The target is the addiction module antidote protein, or possibly one domain of it.

Target sequence: MTSKETFSRYDSADYLKSEQDIVAYLEAVIEEGGDDPVYIAQALGVVARAHNMSQLARDTGMSREGLYKALSEDGNPSFATIVKVAHALGLRLGFKPAA

Starting binder sequence: MSEKDRKLLEKLLDRADKTFAEIDRELAAAGIPPMSKYHKQDVRAFIRAMVAHKGAKGLTDEQMEQKVKDLLDVVRASERAKIQ

Computed backbone of the complex, before any changes:
């Protein structure tokens, strides 16, 4: 009914249409400030909105609303949640030496 | 990313930062807090992603500059809506 989105007209999710777009966006997020867990969680929230939310919720075992809240600016998702979301998006978590 | 695209990216990110500063001044004049750093970082990250895929999408530098300008206009309008 209403299209009262997050009040903000700008949403990066509206621009992520392919898997390549999503990967490029996440790589850019890491380059901008990937050490900040709030920023990382919000970036995954952007990708979740650009993806099939119902399928992502099923793949992670979360409700759609729970997934939205966990990845919001005010969310505090557990590491287990982050891993589940990444895997459902077809991503693998990895570690690189700092130096 | 090519050296040419890296120079384009630097130009566009500088434009974004200047736009954020303009928006922050407008918000301050209205007694509203500045854009959150996460919002600024997100816009910058998306610009970076756009430039990284410029060649694959067949866009010229001029087309990319216009797309970023249009993006920043949307961001400005979104933030100005808080004033009224």
């Amino acid at each position: 009914m209403t299209s009262k989105e997050t009040f903000s007209r700008y949403d990066s999710a509206d621009y992520l249409k392919s898997e390549q777009d999503i990967v490029a966006y996440l790589e850019a997020v890491i380059e901008e400030g990937g050490d900040d867990p709030v920023y990382i969680a919000q970036a995954l929230g952007v990708v979740a909105r650009a993806h099939n939310m119902s399928q992502l919720a099923r793949d992670t075992g979360m409700s759609r609303e729970g997934l939205y809240k966990a990845l919001s600016e005010d969310g505090n998702p557990s590491f287990a949640t982050i891993v589940k979301v990444a895997h459902a998006l077809g991503l693998r978590l990895g570690f690189k030496p700092a130096a | 990313m090519s050296e040419k695209d890296r120079k384009l990216l630097e130009k566009l990110l500088d434009r974004a930062d200047k736009t954020f500063a303009e928006i922050d001044r407008e918000l301050a004049a209205a007694g509203i807090p500045p854009m959150s750093k996460y919002h600024k970082q997100d816009v910058r990250a998306f610009i970076r992603a756009m430039v990284a895929h410029k060649g694959a999408k067949g866009l010229t530098d001029e087309q990319m500059e216009q797309k970023v300008k249009d993006l920043l206009d949307v961001v400005r309008a979104s933030e100005r809506a808080k004033i009224q």

All structures and binding outcomes here are computed predictions, and none has been tested by experiment.

The first variant carries Y38→W in the binder's second helix, where the tyrosine hydrogen-bonds to target D36 and rests against D36, V38, Y39 and Q42. With this mutation, binding would probably be severely compromised relative to the starting design. No reliable pose emerges, so the cause is uncertain, but tryptophan is bulkier and lacks the hydroxyl that may suit D36.

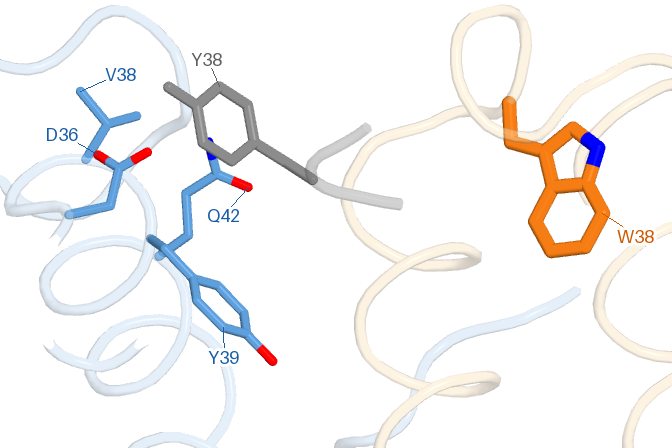
Y38→W laid onto the earlier pose beside target D36, V38, Y39 and Q42, with the old side chain gray, the new one orange and target residues blue. In every panel, a dashed line is a polar contact in that particular model; only those that persist from model to model count as bonds in the text.

The next variant combines F46→W and H53→I in the second helix with S78→H in the third. The original residues touch target Y15 and L16, A24, and R9, respectively. The model expects binding to hold roughly level, and the starting design remains the current lead. In a shifted pose, W46 adds target Y25, I53 moves to Y15, H78 has no steady partner, and binder R48 loses its salt bridge to target E31. Gains and losses may cancel.

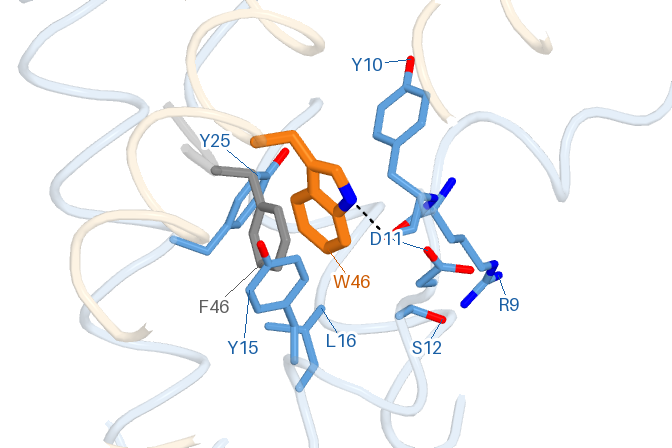
F46→W with target R9, Y10, D11, S12, Y15, L16 and Y25.

A49→R replaces a small second-helix residue lying against target A24. The predicted verdict is reduced binding. The variant cannot be placed with confidence; one plausible reading is that the helices approach too closely here to admit a long side chain.

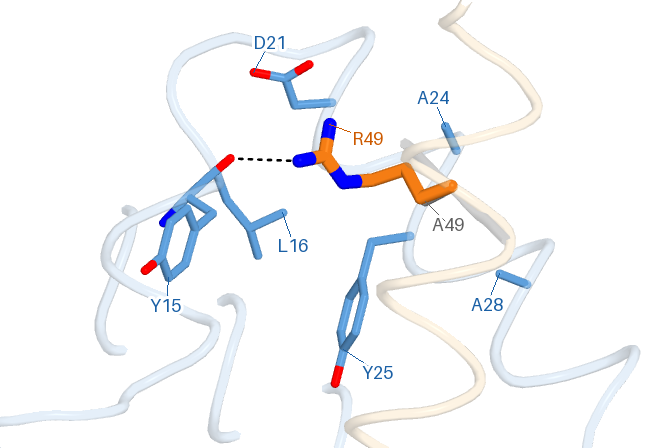
A49→R with target Y15, L16, D21, A24, Y25 and A28.

Y38→E puts an acid in place of the binder tyrosine that meets target D36, V38, Y39 and Q42. The resulting binder is predicted to bind far worse, again without a dependable pose. Glutamate gives up the ring and could repel D36. Taken with the tryptophan variant, this suggests that the site favors tyrosine's particular size and polarity.

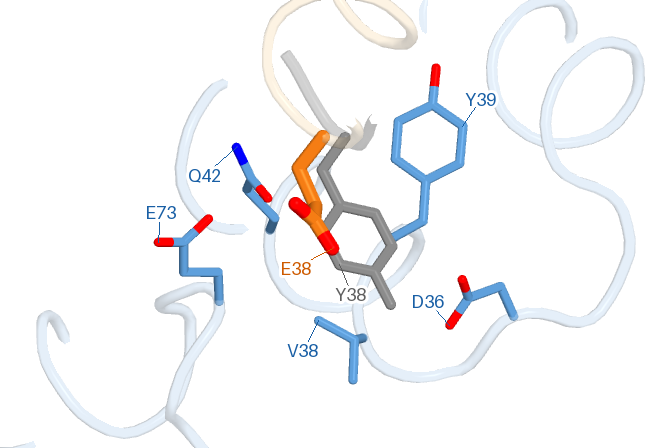
Y38→E with target D36, V38, Y39, Q42 and E73.

R44→Q alters a second-helix arginine that lies along target E32 and forms a salt bridge with it. Binding would probably be weakened. Q44 only grazes E32, and although binder Y38 reaches target E73 and binder Q41 reaches E32, these contacts apparently do not replace the charge pair.

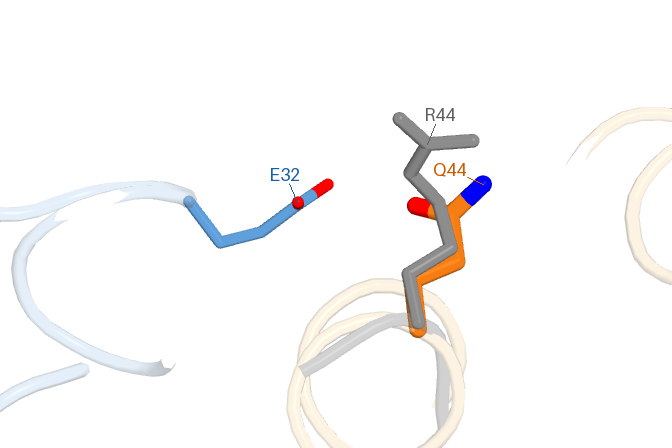
R44→Q with target E32.

H53→R changes the binder histidine that touches target A24. Here the model expects binding to rise, and the variant becomes the current lead. R53 keeps A24, extends along Q20 and forms a salt bridge with D21, while binder Y38 gains target E73. Arginine's reach and positive charge likely suit this acidic end of the target helix.

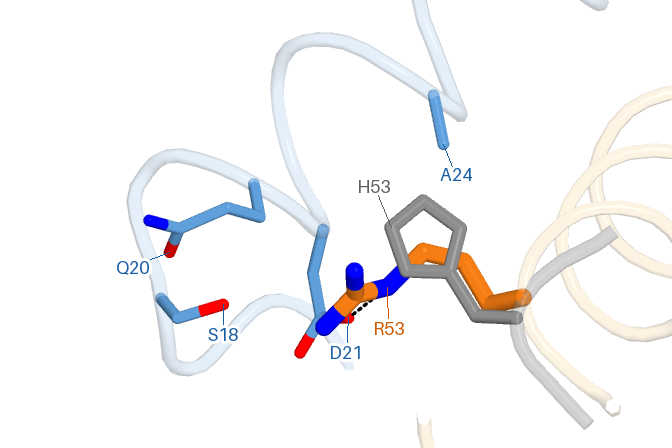
H53→R with target S18, Q20, D21 and A24.

D42→E, R53→G and L71→I are then made together. In the current lead, D42 of the second helix hydrogen-bonds to target S12 and Y25, R53 engages Q20, A24 and D21, and L71 of the third helix rests on Y10 and Y15. The computed verdict is weaker binding. E42 hydrogen-bonds to target S12 and Q42 and touches V46, but approaches the like charge of D11. G53 has no lasting contact, I71 keeps the leucine's partners, and binder F46 gains target Y25. Losing the arginine is a likely cost, though the mutations are not separated here.

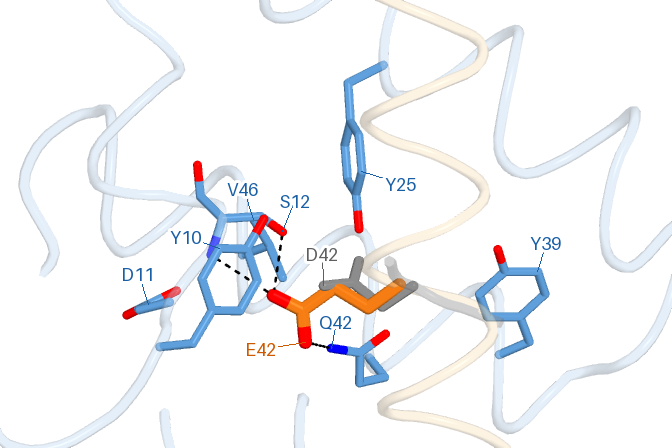
D42→E with target Y10, D11, S12, Y25, Y39, Q42 and V46.

A45→V enlarges a second-helix alanine set against target A28, V29 and E32. Binding is predicted to be worse than for the current lead. Valine retains those neighbors and adds Y25, but its branched side chain may crowd a close fit, and it is also less favorable in a helix.

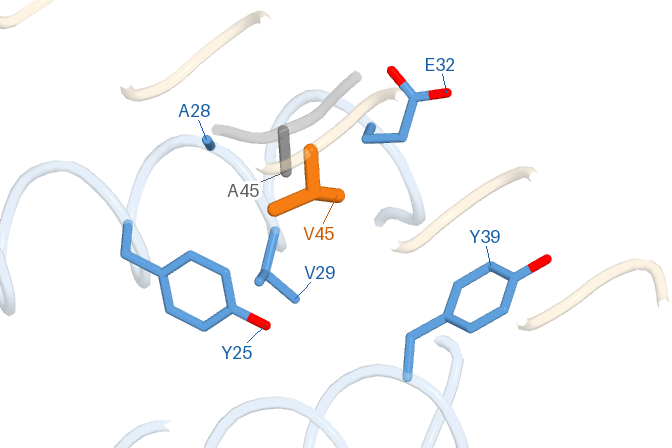
A45→V with target Y25, A28, V29, E32 and Y39.

D42→E now appears alone, lengthening the binder acid that hydrogen-bonds to target S12 and Y25. Binding would probably be about the same, so the current lead stands. The pose shifts, with E42 touching target F7 and making a backbone hydrogen bond with Y39. Binder F46 and M50 gain contacts, while Y38, L71 and S78 lose some. The aspartate's hydrogen bonds thus seem dispensable, and the earlier triple variant more likely suffered from its other mutations.

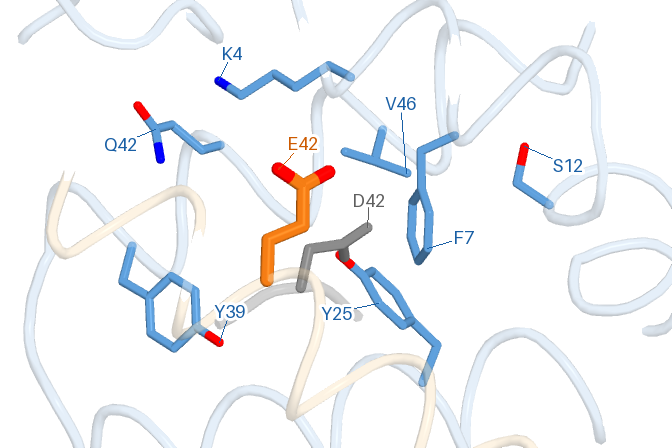
D42→E with target K4, F7, S12, Y25, Y39, Q42 and V46.

F46→A removes the binder ring that lies against target Y15 and L16. The model expects binding to rise, and this variant takes over as the current lead. A46 only brushes target Y10, S12 and Y25, and binder A45 loses target E32, so the contacts do not explain the gain. A small residue may let the helix settle better, but tryptophan was tolerated here alongside other mutations, so bulk is not clearly harmful.

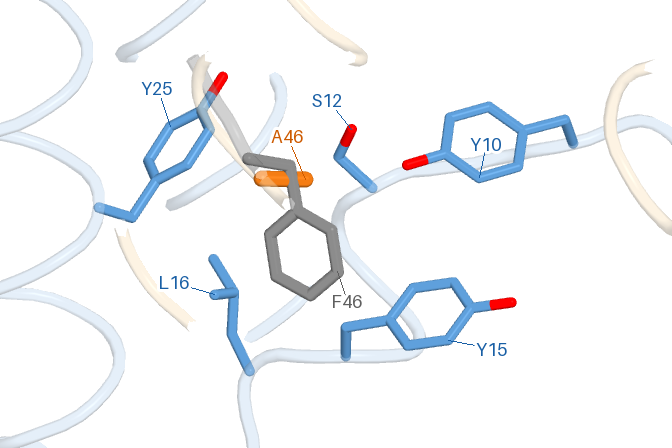
F46→A with target Y10, S12, Y15, L16 and Y25.

The following variant combines E10→D, Q41→L and D42→L. Binder E10, in the first helix, has no steady target contact. In the second helix, Q41 touches target Y39 and makes a backbone hydrogen bond with it, and D42 bonds to S12 and Y25. This binder is predicted to bind better and becomes the current lead, with all three mutations retained. D10 remains without a partner, while L41 lies against target E32, G33 and Y39, and L42 against Y39, Q42 and A43. As the pose shifts, binder A46 and M50 meet target Y15, whereas binder V43 leaves target Y10 and binder L71 leaves Y15. Nonpolar burial around target Y39 plausibly helps, although no single mutation can be credited.

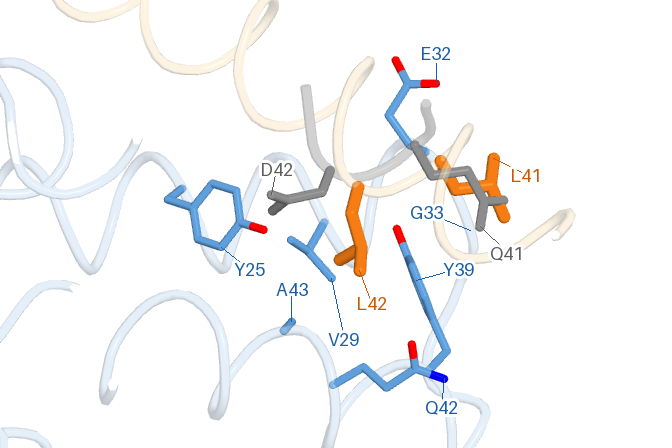
D42→L and Q41→L with target Y25, V29, E32, G33, Y39, Q42 and A43.

R44→H is next joined by D70→N and V74→F, both in the third helix. R44 pairs with target E32, D70 has no regular partner, and V74 touches target Y10. Binding would probably be compromised. H44 hydrogen-bonds to E32 without a salt bridge, N70 stays unengaged, and F74 trades Y10 for target M1, T6 and F7. The loss of the charge pair echoes R44→Q, but the phenylalanine could also contribute.

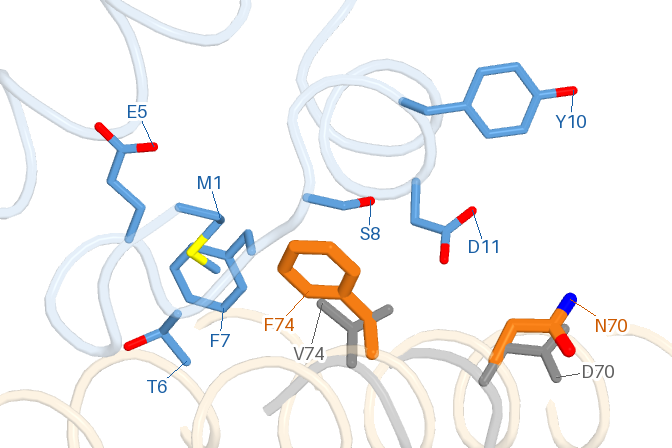
V74→F and D70→N with target M1, E5, T6, F7, S8, Y10 and D11.

A45→Q changes the binder alanine that now touches target A28 and V29. For this mutation, the model expects binding to fall sharply. Q45 adds target Y25 and E32, but binder L41 loses target E32 and G33, and R44 no longer lies against E32. As with valine, a larger side chain appears to disturb the close fit, here at its neighbors' expense.

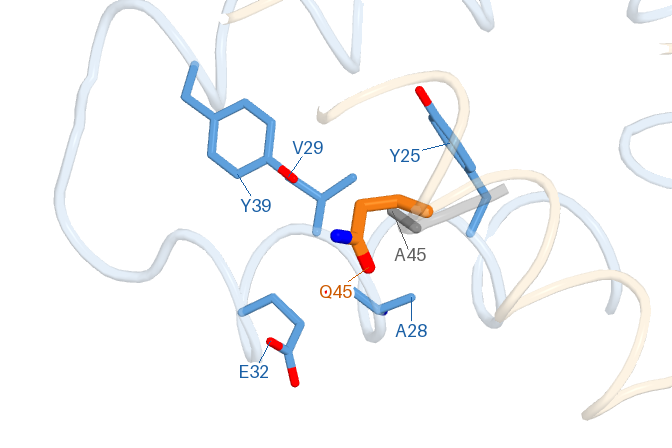
A45→Q with target Y25, A28, V29, E32 and Y39.

L41→H, L42→V and L71→W replace three binder leucines. L41 contacts target E32, G33 and Y39, L42 contacts Y39, Q42 and A43, and L71 contacts Y10. The predicted verdict is reduced binding. H41 hydrogen-bonds to the backbone of target V29 and G33, V42 touches Q42 and V46, and W71 spans Y10 and Y15. Despite some new contacts elsewhere, binder Y38 loses its hydrogen bond to target D36, and binder V74 leaves target Y10. Poorer nonpolar cover of target Y39 may matter, but the individual effects are unresolved.

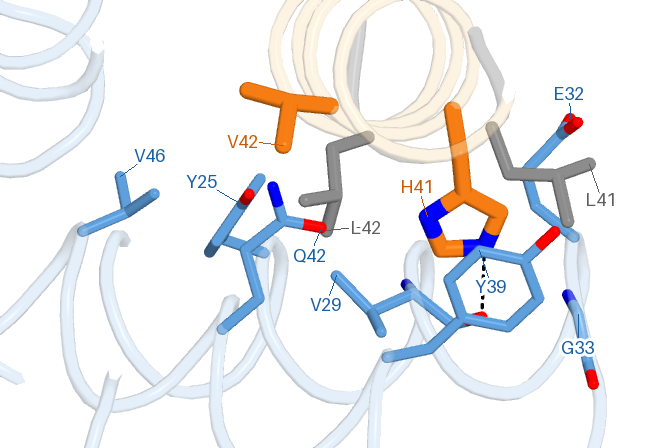
L42→V and L41→H with target Y25, V29, E32, G33, Y39, Q42 and V46.

A49→Y introduces a ring where the binder alanine meets target A24 and Y25. With it in place, the binder is expected to bind much worse. Y49 keeps both neighbors, adds D21 and Y15, and hydrogen-bonds to the Y15 backbone. However, binder A45 loses target A28 and binder A46 loses Y15. Together with the arginine variant, this suggests that bulk at position 49 unseats the helix.

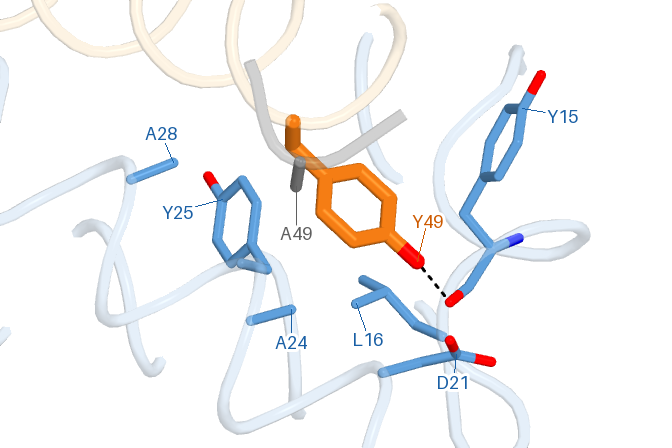
A49→Y with target Y15, L16, D21, A24, Y25 and A28.

L41→K places a charge where the binder leucine touches target E32, G33 and Y39. Binding would probably be weakened. K41 stays against Y39 and makes a backbone hydrogen bond with it, but gives up E32 and G33 and forms no salt bridge. This isolated mutation supports the inference that leucine's compact, nonpolar shape fits the site.

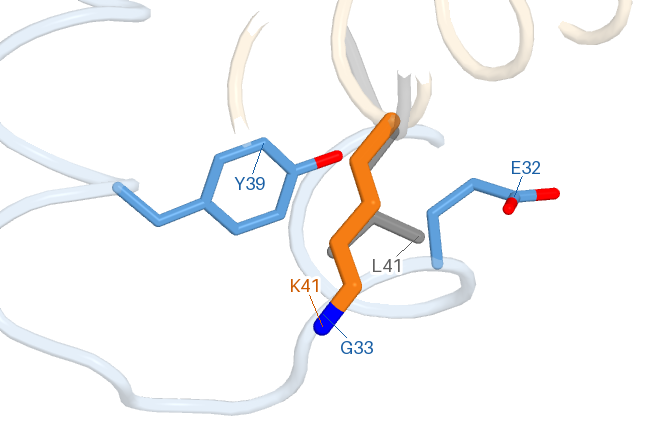
L41→K with target E32, G33 and Y39.

The best design overall carries E10→D, Q41→L, D42→L, F46→A and H53→R. It is predicted to bind far better than the starting design, with a confidently modelled interface.

Final binder sequence: MSEKDRKLLDKLLDRADKTFAEIDRELAAAGIPPMSKYHKLLVRAAIRAMVARKGAKGLTDEQMEQKVKDLLDVVRASERAKIQ

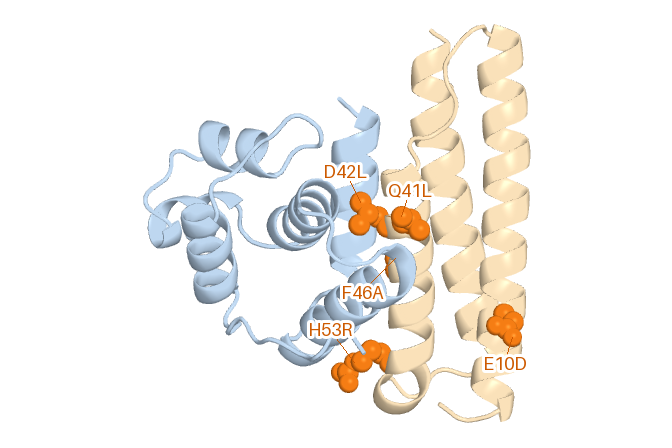
The whole final complex, with the target pale blue, the binder pale orange and side chains that differ from the start as orange spheres.

Against this target, the predictions favor an interface carried mainly by the binder's second helix. At one end, Y38 hydrogen-bonds to target D36, and leucines at 41 and 42 cover target Y39, with the evidence more direct for 41. In the middle, alanines at 45 and 49 allow a close approach to target A24, Y25, A28 and V29. Alanine is also favored over phenylalanine at 46, where it joins binder M50 against target Y15.

Long, positive side chains complement the target's acids: binder R44 and R48 pair with E32, and R53 and K57 with D21. From the third helix, K67 pairs with target D14, while L71 and V74 rest on target Y10. Of these positions, only 44 and 53 were tested by single mutations.

The predictions argue against replacing binder Y38 with tryptophan or glutamate, enlarging A45 or A49, putting lysine at 41, or giving up the arginines at 44 and 53. Additional contacts made by a larger side chain are no assurance of better predicted binding, especially where the helices already lie close together.